Shaping a nanobody against a taurine transporter subunit

A lone tryptophan on a loop marks this site on the ATP-binding component of a taurine ABC transporter. The site also takes in helices, a short strand and other loops.

Target sequence: MSDEPLIEYREVGRRFSSRAGVVTACEQVNLTVRAGEFLAVVGPSGCGKSTLLNMAAGLLAPTSGQVFYRGAPVPIPNTDVGYLTQRDTLLPWRTVEDNVAMALELRGQSRAQRHKVAHAWLARIGLAGFEKSYPAQLSGGMRRRACLARTLAYEPETILMDEPFGALDAQLRLVMHDELLKLWTGTRKTMVFVTHDLAEALTLADRVAVFSARPGRIKAIETVDLPRPRDVFRIRFDPQFGALHDRLWSYLEASVRGDVMVN

Starting nanobody: QVQLVESGGGLVQAGGSLRLSCAASGYTRLILVMGWYRQAPGKERELVAGIIPSDGDTYYADSVKGRFTISRDNAKNTVYLQMNSLKPEDTAVYYCAAQLIVLLGILYWGQGTQVTVSS

Folding the sequences together gives this model.
Amino acid sequence: MSDEPLIEYREVGRRFSSRAGVVTACEQVNLTVRAGEFLAVVGPSGCGKSTLLNMAAGLLAPTSGQVFYRGAPVPIPNTDVGYLTQRDTLLPWRTVEDNVAMALELRGQSRAQRHKVAHAWLARIGLAGFEKSYPAQLSGGMRRRACLARTLAYEPETILMDEPFGALDAQLRLVMHDELLKLWTGTRKTMVFVTHDLAEALTLADRVAVFSARPGRIKAIETVDLPRPRDVFRIRFDPQFGALHDRLWSYLEASVRGDVMVN
Amino acid sequence: QVQLVESGGGLVQAGGSLRLSCAASGYTRLILVMGWYRQAPGKERELVAGIIPSDGDTYYADSVKGRFTISRDNAKNTVYLQMNSLKPEDTAVYYCAAQLIVLLGILYWGQGTQVTVSS
Repeated sequence: MSDEPLIEYREVGRRFSSRAGVVTACEQVNLTVRAGEFLAVVGPSGCGKSTLLNMAAGLLAPTSGQVFYRGAPVPIPNTDVGYLTQRDTLLPWRTVEDNVAMALELRGQSRAQRHKVAHAWLARIGLAGFEKSYPAQLSGGMRRRACLARTLAYEPETILMDEPFGALDAQLRLVMHDELLKLWTGTRKTMVFVTHDLAEALTLADRVAVFSARPGRIKAIETVDLPRPRDVFRIRFDPQFGALHDRLWSYLEASVRGDVMVN
Repeated sequence: QVQLVESGGGLVQAGGSLRLSCAASGYTRLILVMGWYRQAPGKERELVAGIIPSDGDTYYADSVKGRFTISRDNAKNTVYLQMNSLKPEDTAVYYCAAQLIVLLGILYWGQGTQVTVSS
């Protein structure tokens, strides 16, 4: 609705000092994300995609350029952000319900109210009946769902996801894609989703930004002109899907000849 | 950003005591959980004790229950680990860690403090 981007990376670069010397993670990155948009970022492992997420979260400052959130410098940390990483960060001594409920402590709700909300989120993500379970009693896929519920229960305006489903088997991943799209459609939160999987990016996103190998640069930004709602289980058979996939692959293939960036 | 500064490590004989401190600064009102991890040479970093500052709930690994006590001073944004009846197997680098209500997938780490327990 607003013409202003919600997130803006303006001529952004980031360098890190390491034992092996200075490493440039990314450079001259220009990228905008509109409110309510689902943006996917693709590229090889280690190419600086997480660096962009960390900047939007207020965890990392650019070495050059600027990053803006809602037209102003990114707050440190950015409290509008929910950030879901690959790692399972559930507290092992608390139940799944308690883990989800703790995300609501800043909202001023009573403990009983927070547990009621957490209970509802657990039902929504397919963990009804496991509210009193501890993380060790859950499968890896169930723990991922619990982490997602905890992130969403915070009700962030912006959701950042760093390869959130990479450890899941293919069938469970499709189920998670379908659930994420249902949740996103109902809320239209702003989403930035980092993945190495081109099919995943095309299934979920409104646009896909393609990153080069390190130092990361934007190679292309493609609009995903596939109608919504998207049938996660059948979308890959749409001829337009195949055409988009071929174009994204062509950008990555050009970079692959110089490094290990592959689908 | 959140910064964590540990202190209180050192060399101690078996059966002795040490008190570790971890002072937090920056966005401390957003801290949901603070804890102590340790890493012995050649081993993975392991959670030793945790505390939730808002309600005082605590956790202890089985190997330290009854010997270690985690506590807090919310006015100073500081968490303490009182380590009693120390054993040589408690020798490790001890790290303070914090998790915020936002960015729940991220742990913030201190630089670590060496604890060495001689027999």

All structures and binding outcomes here are computed from modelled interfaces, not measured. Numbering runs sequentially along each chain, without an antibody scheme. Residues belong to the nanobody unless marked as the target's, and the starting design serves as the current lead until replaced.

1. What follows from Tyr27→Leu, Leu30→Tyr and Gly105→Phe? In CDR1, Tyr27 and Leu30 touch target Pro77, and Tyr27 hydrogen-bonds to the backbone of target Ile76; in CDR3, Gly105's backbone bonds to target Thr85. Prediction: binding is essentially unchanged, and the current lead stays. Those hydrogen bonds disappear, while Tyr30 meets target Thr79 and Phe105 meets target Tyr83. New packing may offset the losses.

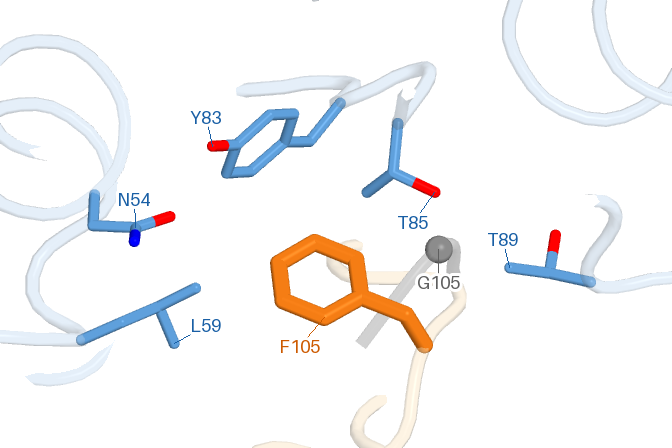
Gly105→Phe near target Tyr83 and Thr85, with the old residue gray, the new one orange and target residues blue. Only one of the repeated predictions is pictured each time, with dashes for its possible hydrogen bonds; the text goes by what most predictions agree on, which may be fewer bonds.

2. How do Asp57→Arg and Tyr59→Ser fare in CDR2, where Asp57 forms a salt bridge with target Arg94 and Tyr59 lies against target Trp93? Prediction: the pair is predicted to impair binding. No reliable pose emerges, but placing a positive charge near an arginine and removing a ring beside a tryptophan are both plausible costs.

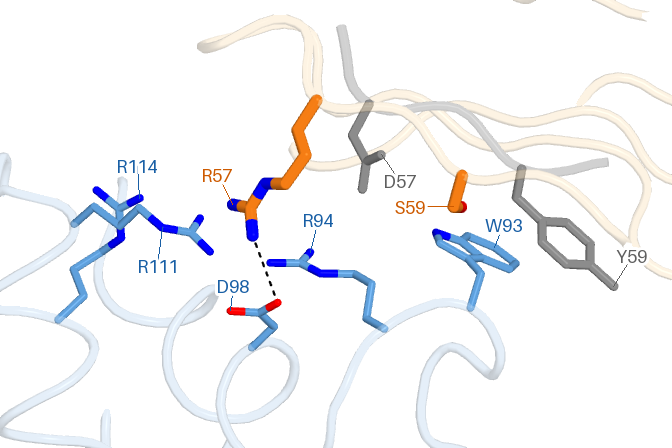
Asp57→Arg and Tyr59→Ser with target Trp93 and Arg94.

3. What about Leu100→Ile and Tyr108→Val in CDR3, where Leu100 grazes target Pro77 and Tyr108 rests on target Leu59? Prediction: this variant is predicted to diminish binding. Its contacts are uncertain, though valine may be too short to replace the ring.

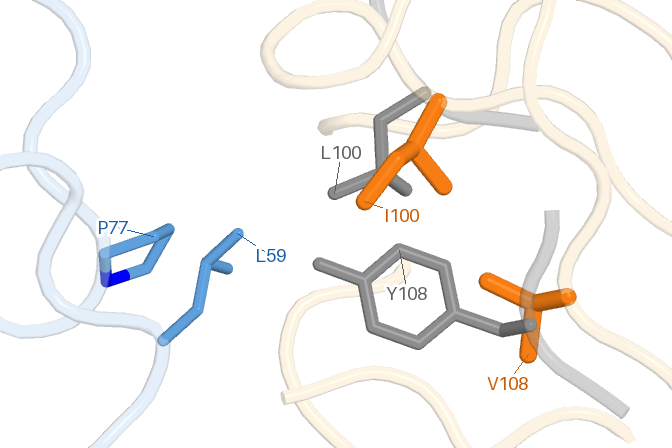
Tyr108→Val and Leu100→Ile with target Leu59 and Pro77.

4. What happens with Tyr27→Met, Leu103→Ile and Ile106→Lys? Tyr27 contacts target Ile76 and Pro77, while Leu103 and Ile106 of CDR3 share a patch around target Leu59 and Tyr83. Prediction: the mutations are predicted to impair binding. The nanobody cannot be placed with confidence. Charged lysine may be a poor match for this largely nonpolar patch.

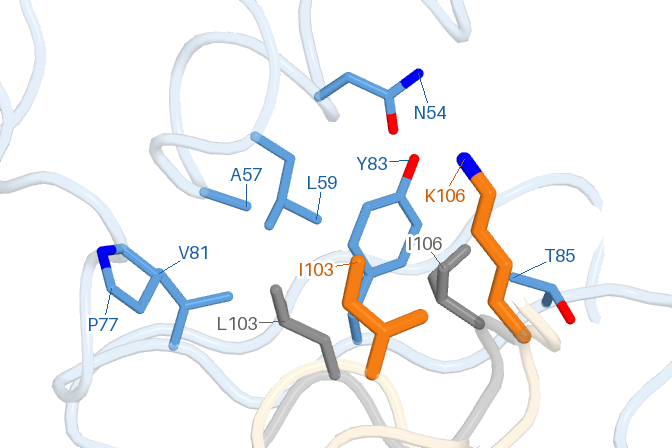
Leu103→Ile and Ile106→Lys with target Leu59, Val81 and Tyr83.

5. What is the effect of Leu30→Asn, Ile101→Ser and Tyr108→Phe, whose original side chains touch target Pro77, Leu106 and Leu59, respectively? Prediction: the variant is predicted to boost binding greatly and becomes the current lead. Asn30, Ser101 and the unchanged Leu32 all meet target Leu106 on a helix. Phe108 keeps target Leu59, while Tyr27 releases target Ile76. Smaller side chains may let CDR1 and CDR3 settle against the helix, though no single mutation can be credited.

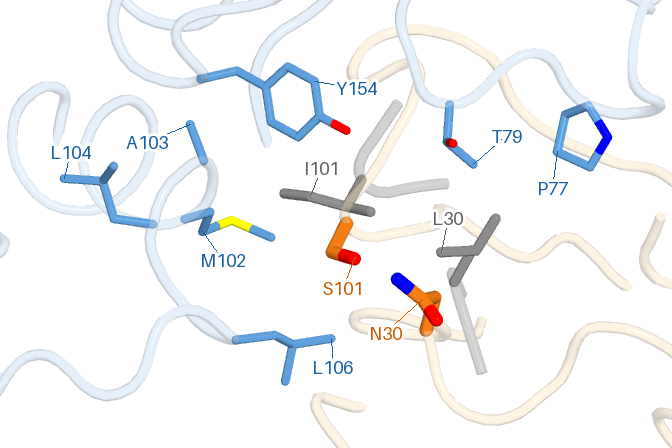
Ile101→Ser and Leu30→Asn with target Pro77, Met102 and Leu106.

6. Where do Tyr27→Pro, Thr58→Val and Tyr59→Leu take the design? Tyr27 now leans on target Pro77; Thr58 skims target Trp93, and Tyr59 sits against it. Prediction: they are predicted to diminish binding sharply. With no dependable pose, one can only suggest that proline distorts CDR1 or that leucine is a poor substitute for the aromatic ring.

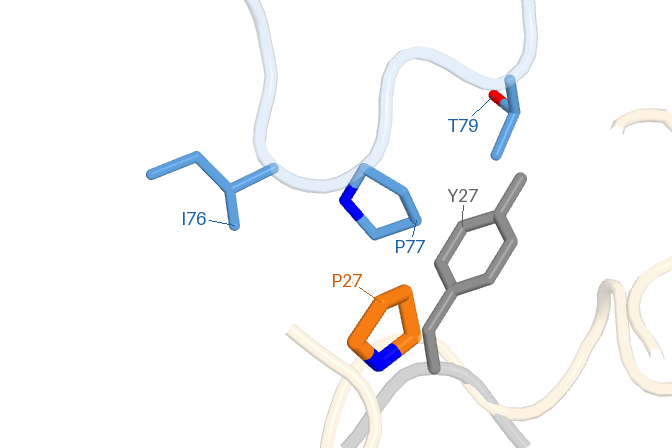
Tyr27→Pro with target Ile76, Pro77 and Thr79.

7. How does binding respond to Ile52→Met, Asp57→Glu and Gly105→Val? Ile52 touches target Arg94, Asp57 bonds to target Trp93 and Arg94, and Gly105 brushes target Thr85, Asp88 and Arg150. Prediction: the set is predicted to impair binding severely. The new contacts are unresolved. Glutamate preserves the charge, but its extra length might upset the bonding geometry.

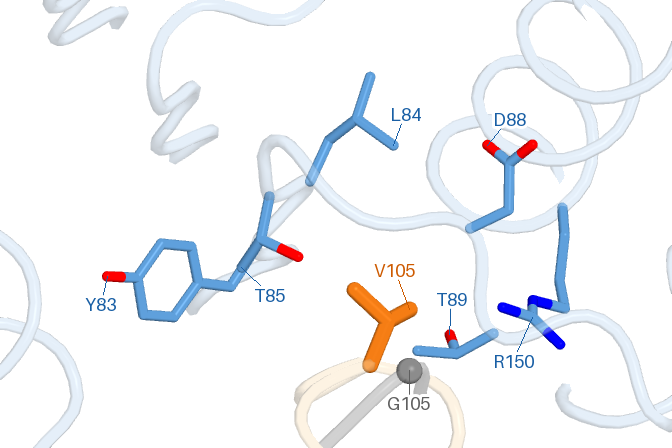
Gly105→Val with target Thr85, Asp88 and Arg150.

8. What comes of Tyr27→Phe, Asn30→Arg and Gly105→Tyr? Tyr27 meets target Pro77, Asn30 meets target Leu106, and Gly105 lies near target Arg150. Prediction: this combination is predicted to diminish binding greatly, and it yields no trustworthy pose. Bulk at position 105 is an incomplete explanation, since variant 1 accommodates phenylalanine there.

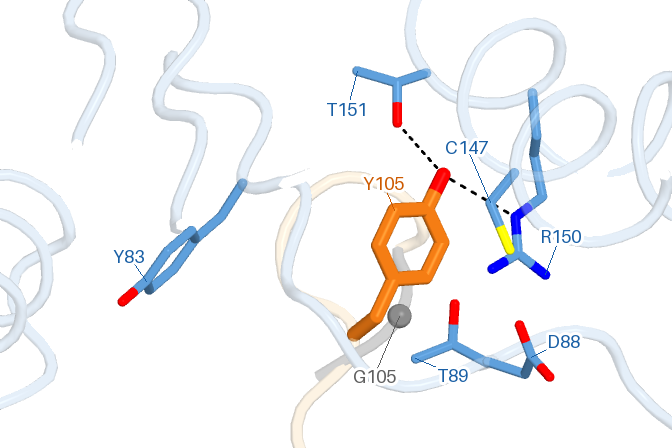
Gly105→Tyr with target Tyr83, Thr89 and Arg150.

9. What do Asp55→Ser, Leu104→His and Ile106→Val do? Asp55 in CDR2 pairs with target Arg94, Leu104 nestles against target Met102, Ala103 and Arg150, and Ile106 spans target Leu59 and Tyr83. Prediction: they are predicted to impair binding strongly. Ser55 has no lasting contact, His104 keeps only target Arg150, and Val106 only target Leu59. Asn30 and Ser101 also leave target Leu106. The lost salt bridge and thinner packing probably both contribute.

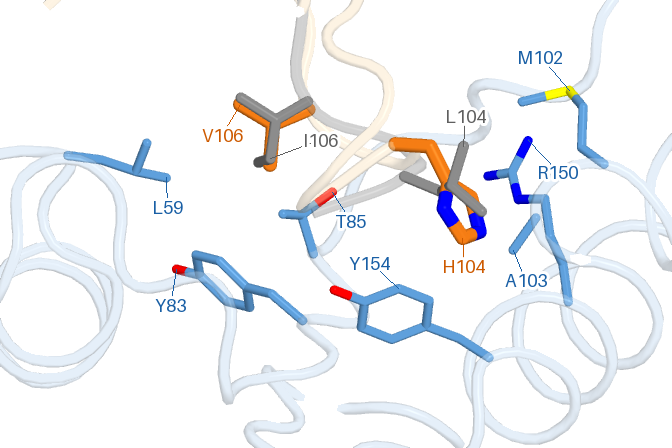
Leu104→His and Ile106→Val with target Leu59, Tyr83, Met102 and Arg150.

10. How about Tyr27→Val, Asn30→Trp and Thr58→Tyr, where the old residues touch target Pro77, Leu106 and, faintly, Trp93, respectively? Prediction: the variant is predicted to diminish binding steeply. Val27 retains target Pro77, Trp30 lies on target Pro77 and Thr79, and Tyr58 finds no stable partner. Leu32 loses target Glu105 and Leu106, suggesting that CDR1 pays for leaving the helix.

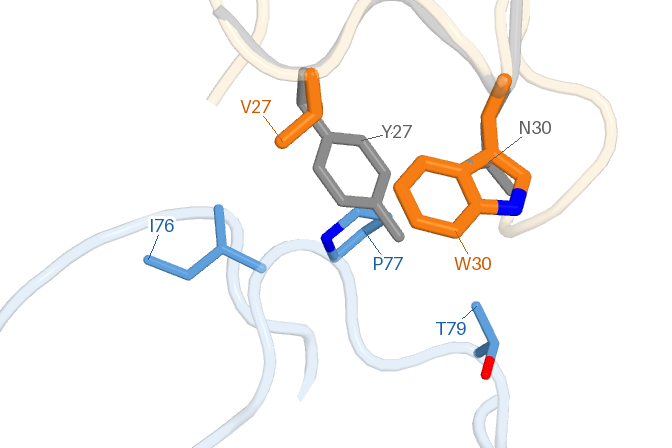
Tyr27→Val and Asn30→Trp near target Pro77 and Thr79, with the old binder laid onto the new pose.

11. What results from Tyr59→Val, Leu103→His and Leu104→Glu? Tyr59 contacts target Trp93; Leu103 contacts target Ala57, Leu59, Val81 and Tyr83; and Leu104 contacts target Met102, Ala103 and Arg150. Prediction: together they are predicted to impair binding severely. The pose is uncertain, but polar replacements for the leucines would likely have to shed water against mostly nonpolar surfaces.

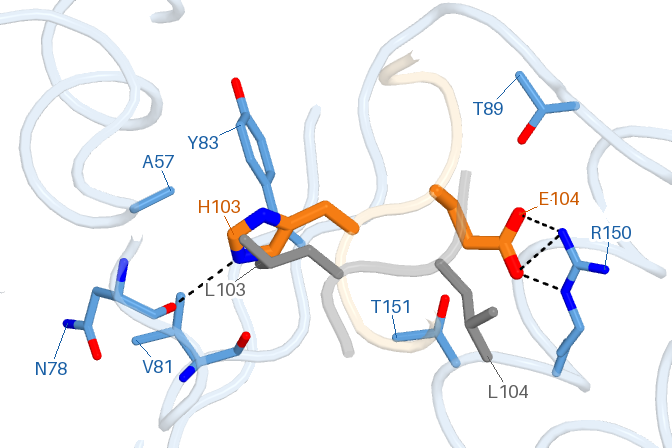
Leu104→Glu and Leu103→His with target Val81, Tyr83 and Arg150.

12. What follows from Val102→Arg and Gly105→Asp in CDR3? Val102 rests on target Thr79 and Tyr154, while Gly105 only brushes target Thr85, Asp88 and Arg150. Prediction: the pair is predicted to improve binding and is carried into the current lead. Asp105 forms a salt bridge with target Arg150 and hydrogen-bonds to target Thr85 and Thr89. Arg102 retains valine's partners and bonds to the backbone of target Thr79. These gains seem to outweigh its proximity to the positive target Arg107 and some lost packing by Leu103.

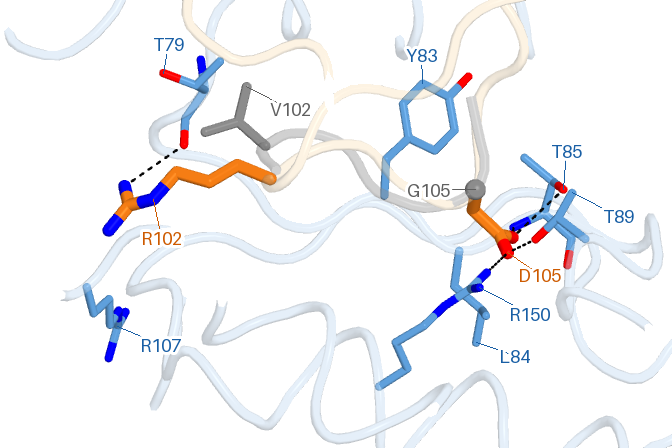
Gly105→Asp and Val102→Arg with target Thr79, Thr85, Arg107 and Arg150.

13. How do Asp57→Glu, Tyr59→Leu and Leu104→Ala fare? Asp57 bonds to target Trp93 and Arg94, Tyr59 flanks that tryptophan, and Leu104 touches target Met102, Ala103 and Arg150. Prediction: they are predicted to diminish binding greatly. Glu57 keeps the salt bridge but loses the hydrogen bond to target Trp93, which the new leucine still touches. Ala104 falls short of target Ala103. A looser fit in both regions may outweigh fresh contacts by Gln99 and Ser101.

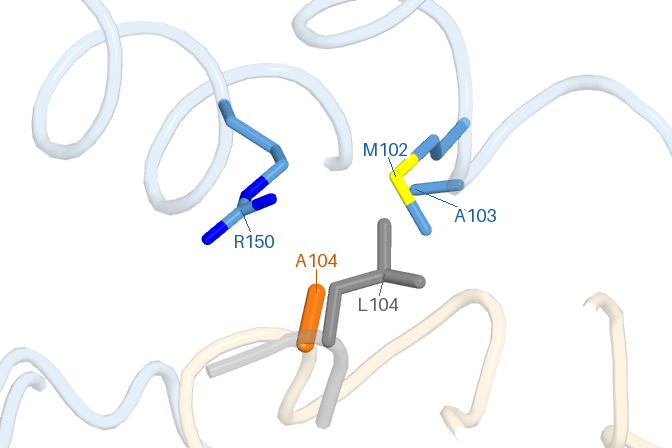
Leu104→Ala with target Met102, Ala103 and Arg150.

14. What happens with Leu32→Phe, Ser54→Gly and Leu104→Pro? Leu32 in CDR1 touches target Met102 and Glu105, Ser54 in CDR2 hydrogen-bonds to that glutamate, and Leu104 meets target Met102, Ala103 and Arg150. Prediction: this variant is predicted to boost binding, making it the current lead. Gly54 gives up the bond, but Phe32 adds target Leu91 and Leu106. Pro104 fits against target Met102, Arg150 and Tyr154, its backbone bonding to target Thr89. Broader packing and a stiffer CDR3 could each help.

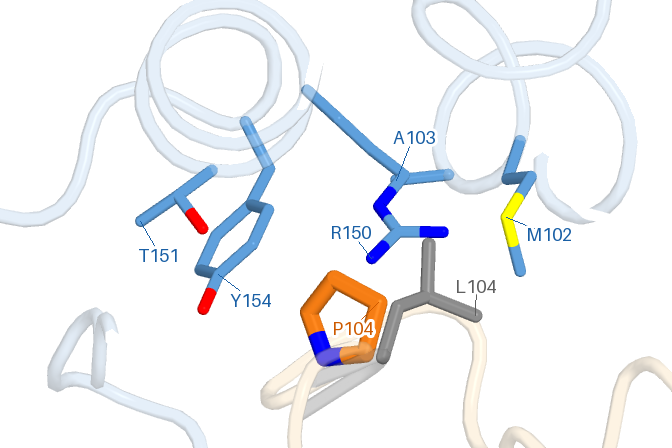
Leu104→Pro with target Met102, Arg150 and Tyr154.

15. What is the effect of Gly54→Ser, Arg102→Pro and Pro104→Leu? Gly54 has no regular partner, Arg102 holds target Thr79 and Tyr154, and Pro104 engages target Thr89, Met102, Arg150 and Tyr154. Prediction: the mutations are predicted to impair binding. The nanobody shifts, bringing Pro102 to target Ala103 and Leu106 and Leu104 to target Pro77, while Ser54 stays unengaged. Leucine at 104 serves in earlier leads, so the proline at 102 may be what redirects the loop.

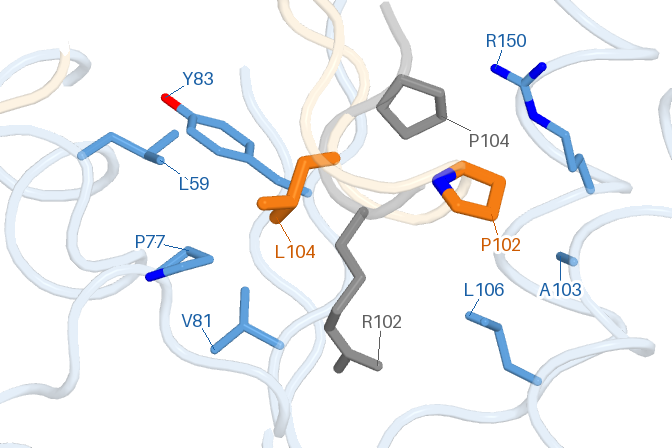
Pro104→Leu and Arg102→Pro near target Pro77, Leu106 and Arg150, with the old binder laid onto the new pose.

16. What comes of Asn30→Ser, Leu100→Gln and Ile106→Leu? Asn30 touches target Leu106, Leu100 grazes target Pro77, Thr79 and Met102, and Ile106 covers target Leu59 and Tyr83. Prediction: the variant is predicted to diminish binding sharply. The new leucine keeps isoleucine's partners, but neither Ser30 nor Gln100 holds a contact. Asp55 loses its salt bridge to target Arg94, and Arg102 and Leu103 lose interactions with target Thr79, suggesting that small changes spread across the interface.

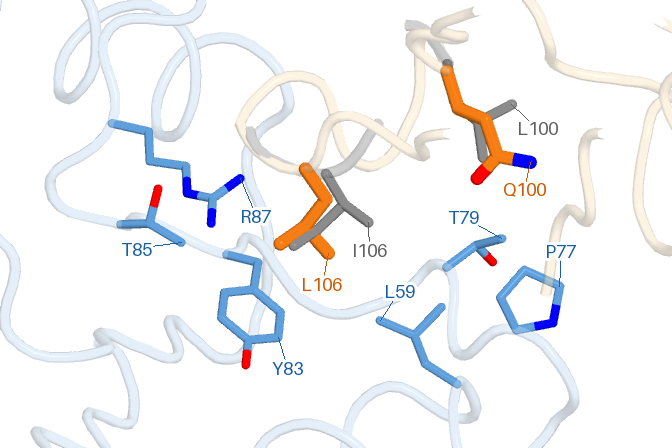
Ile106→Leu and Leu100→Gln with target Leu59, Pro77 and Tyr83.

The best design overall is variant 14, which is predicted to improve binding greatly over the start and has a confidently modelled interface. It carries Leu30→Asn, Leu32→Phe, Ser54→Gly, Ile101→Ser, Val102→Arg, Leu104→Pro, Gly105→Asp and Tyr108→Phe.

Final nanobody: QVQLVESGGGLVQAGGSLRLSCAASGYTRNIFVMGWYRQAPGKERELVAGIIPGDGDTYYADSVKGRFTISRDNAKNTVYLQMNSLKPEDTAVYYCAAQLSRLPDILFWGQGTQVTVSS

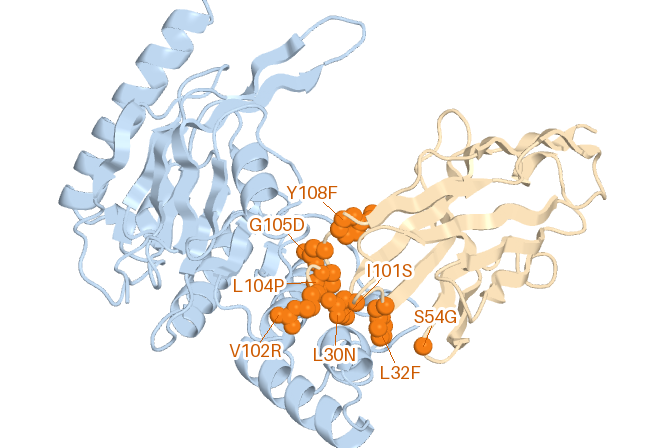
The final complex, with the target pale blue, the binder pale orange and side chains that differ from the start as orange spheres.

Because the mutations come in groups, preferences at single positions are inferences. Around target Trp93 and Arg94, the predictions favor aromatic Tyr59 and the short acids Asp55 and Asp57, supported by nonpolar Val33, Leu47 and Ile52. Along the target helix bearing Met102 and Leu106, they favor compact Asn30 and Ser101 together with the broad ring of Phe32.

Elsewhere in CDR3, they favor Arg102 reaching the backbone of target Thr79, nonpolar Leu103 and Pro104, and Asp105 opposite target Arg150, with Ile106 and Phe108 covering target Leu59. They disfavor variants that remove the ring at 59 or 108, lengthen or reverse the acid at 57, put polar side chains at 103, 104 or 106, or draw CDR1 away from the target helix.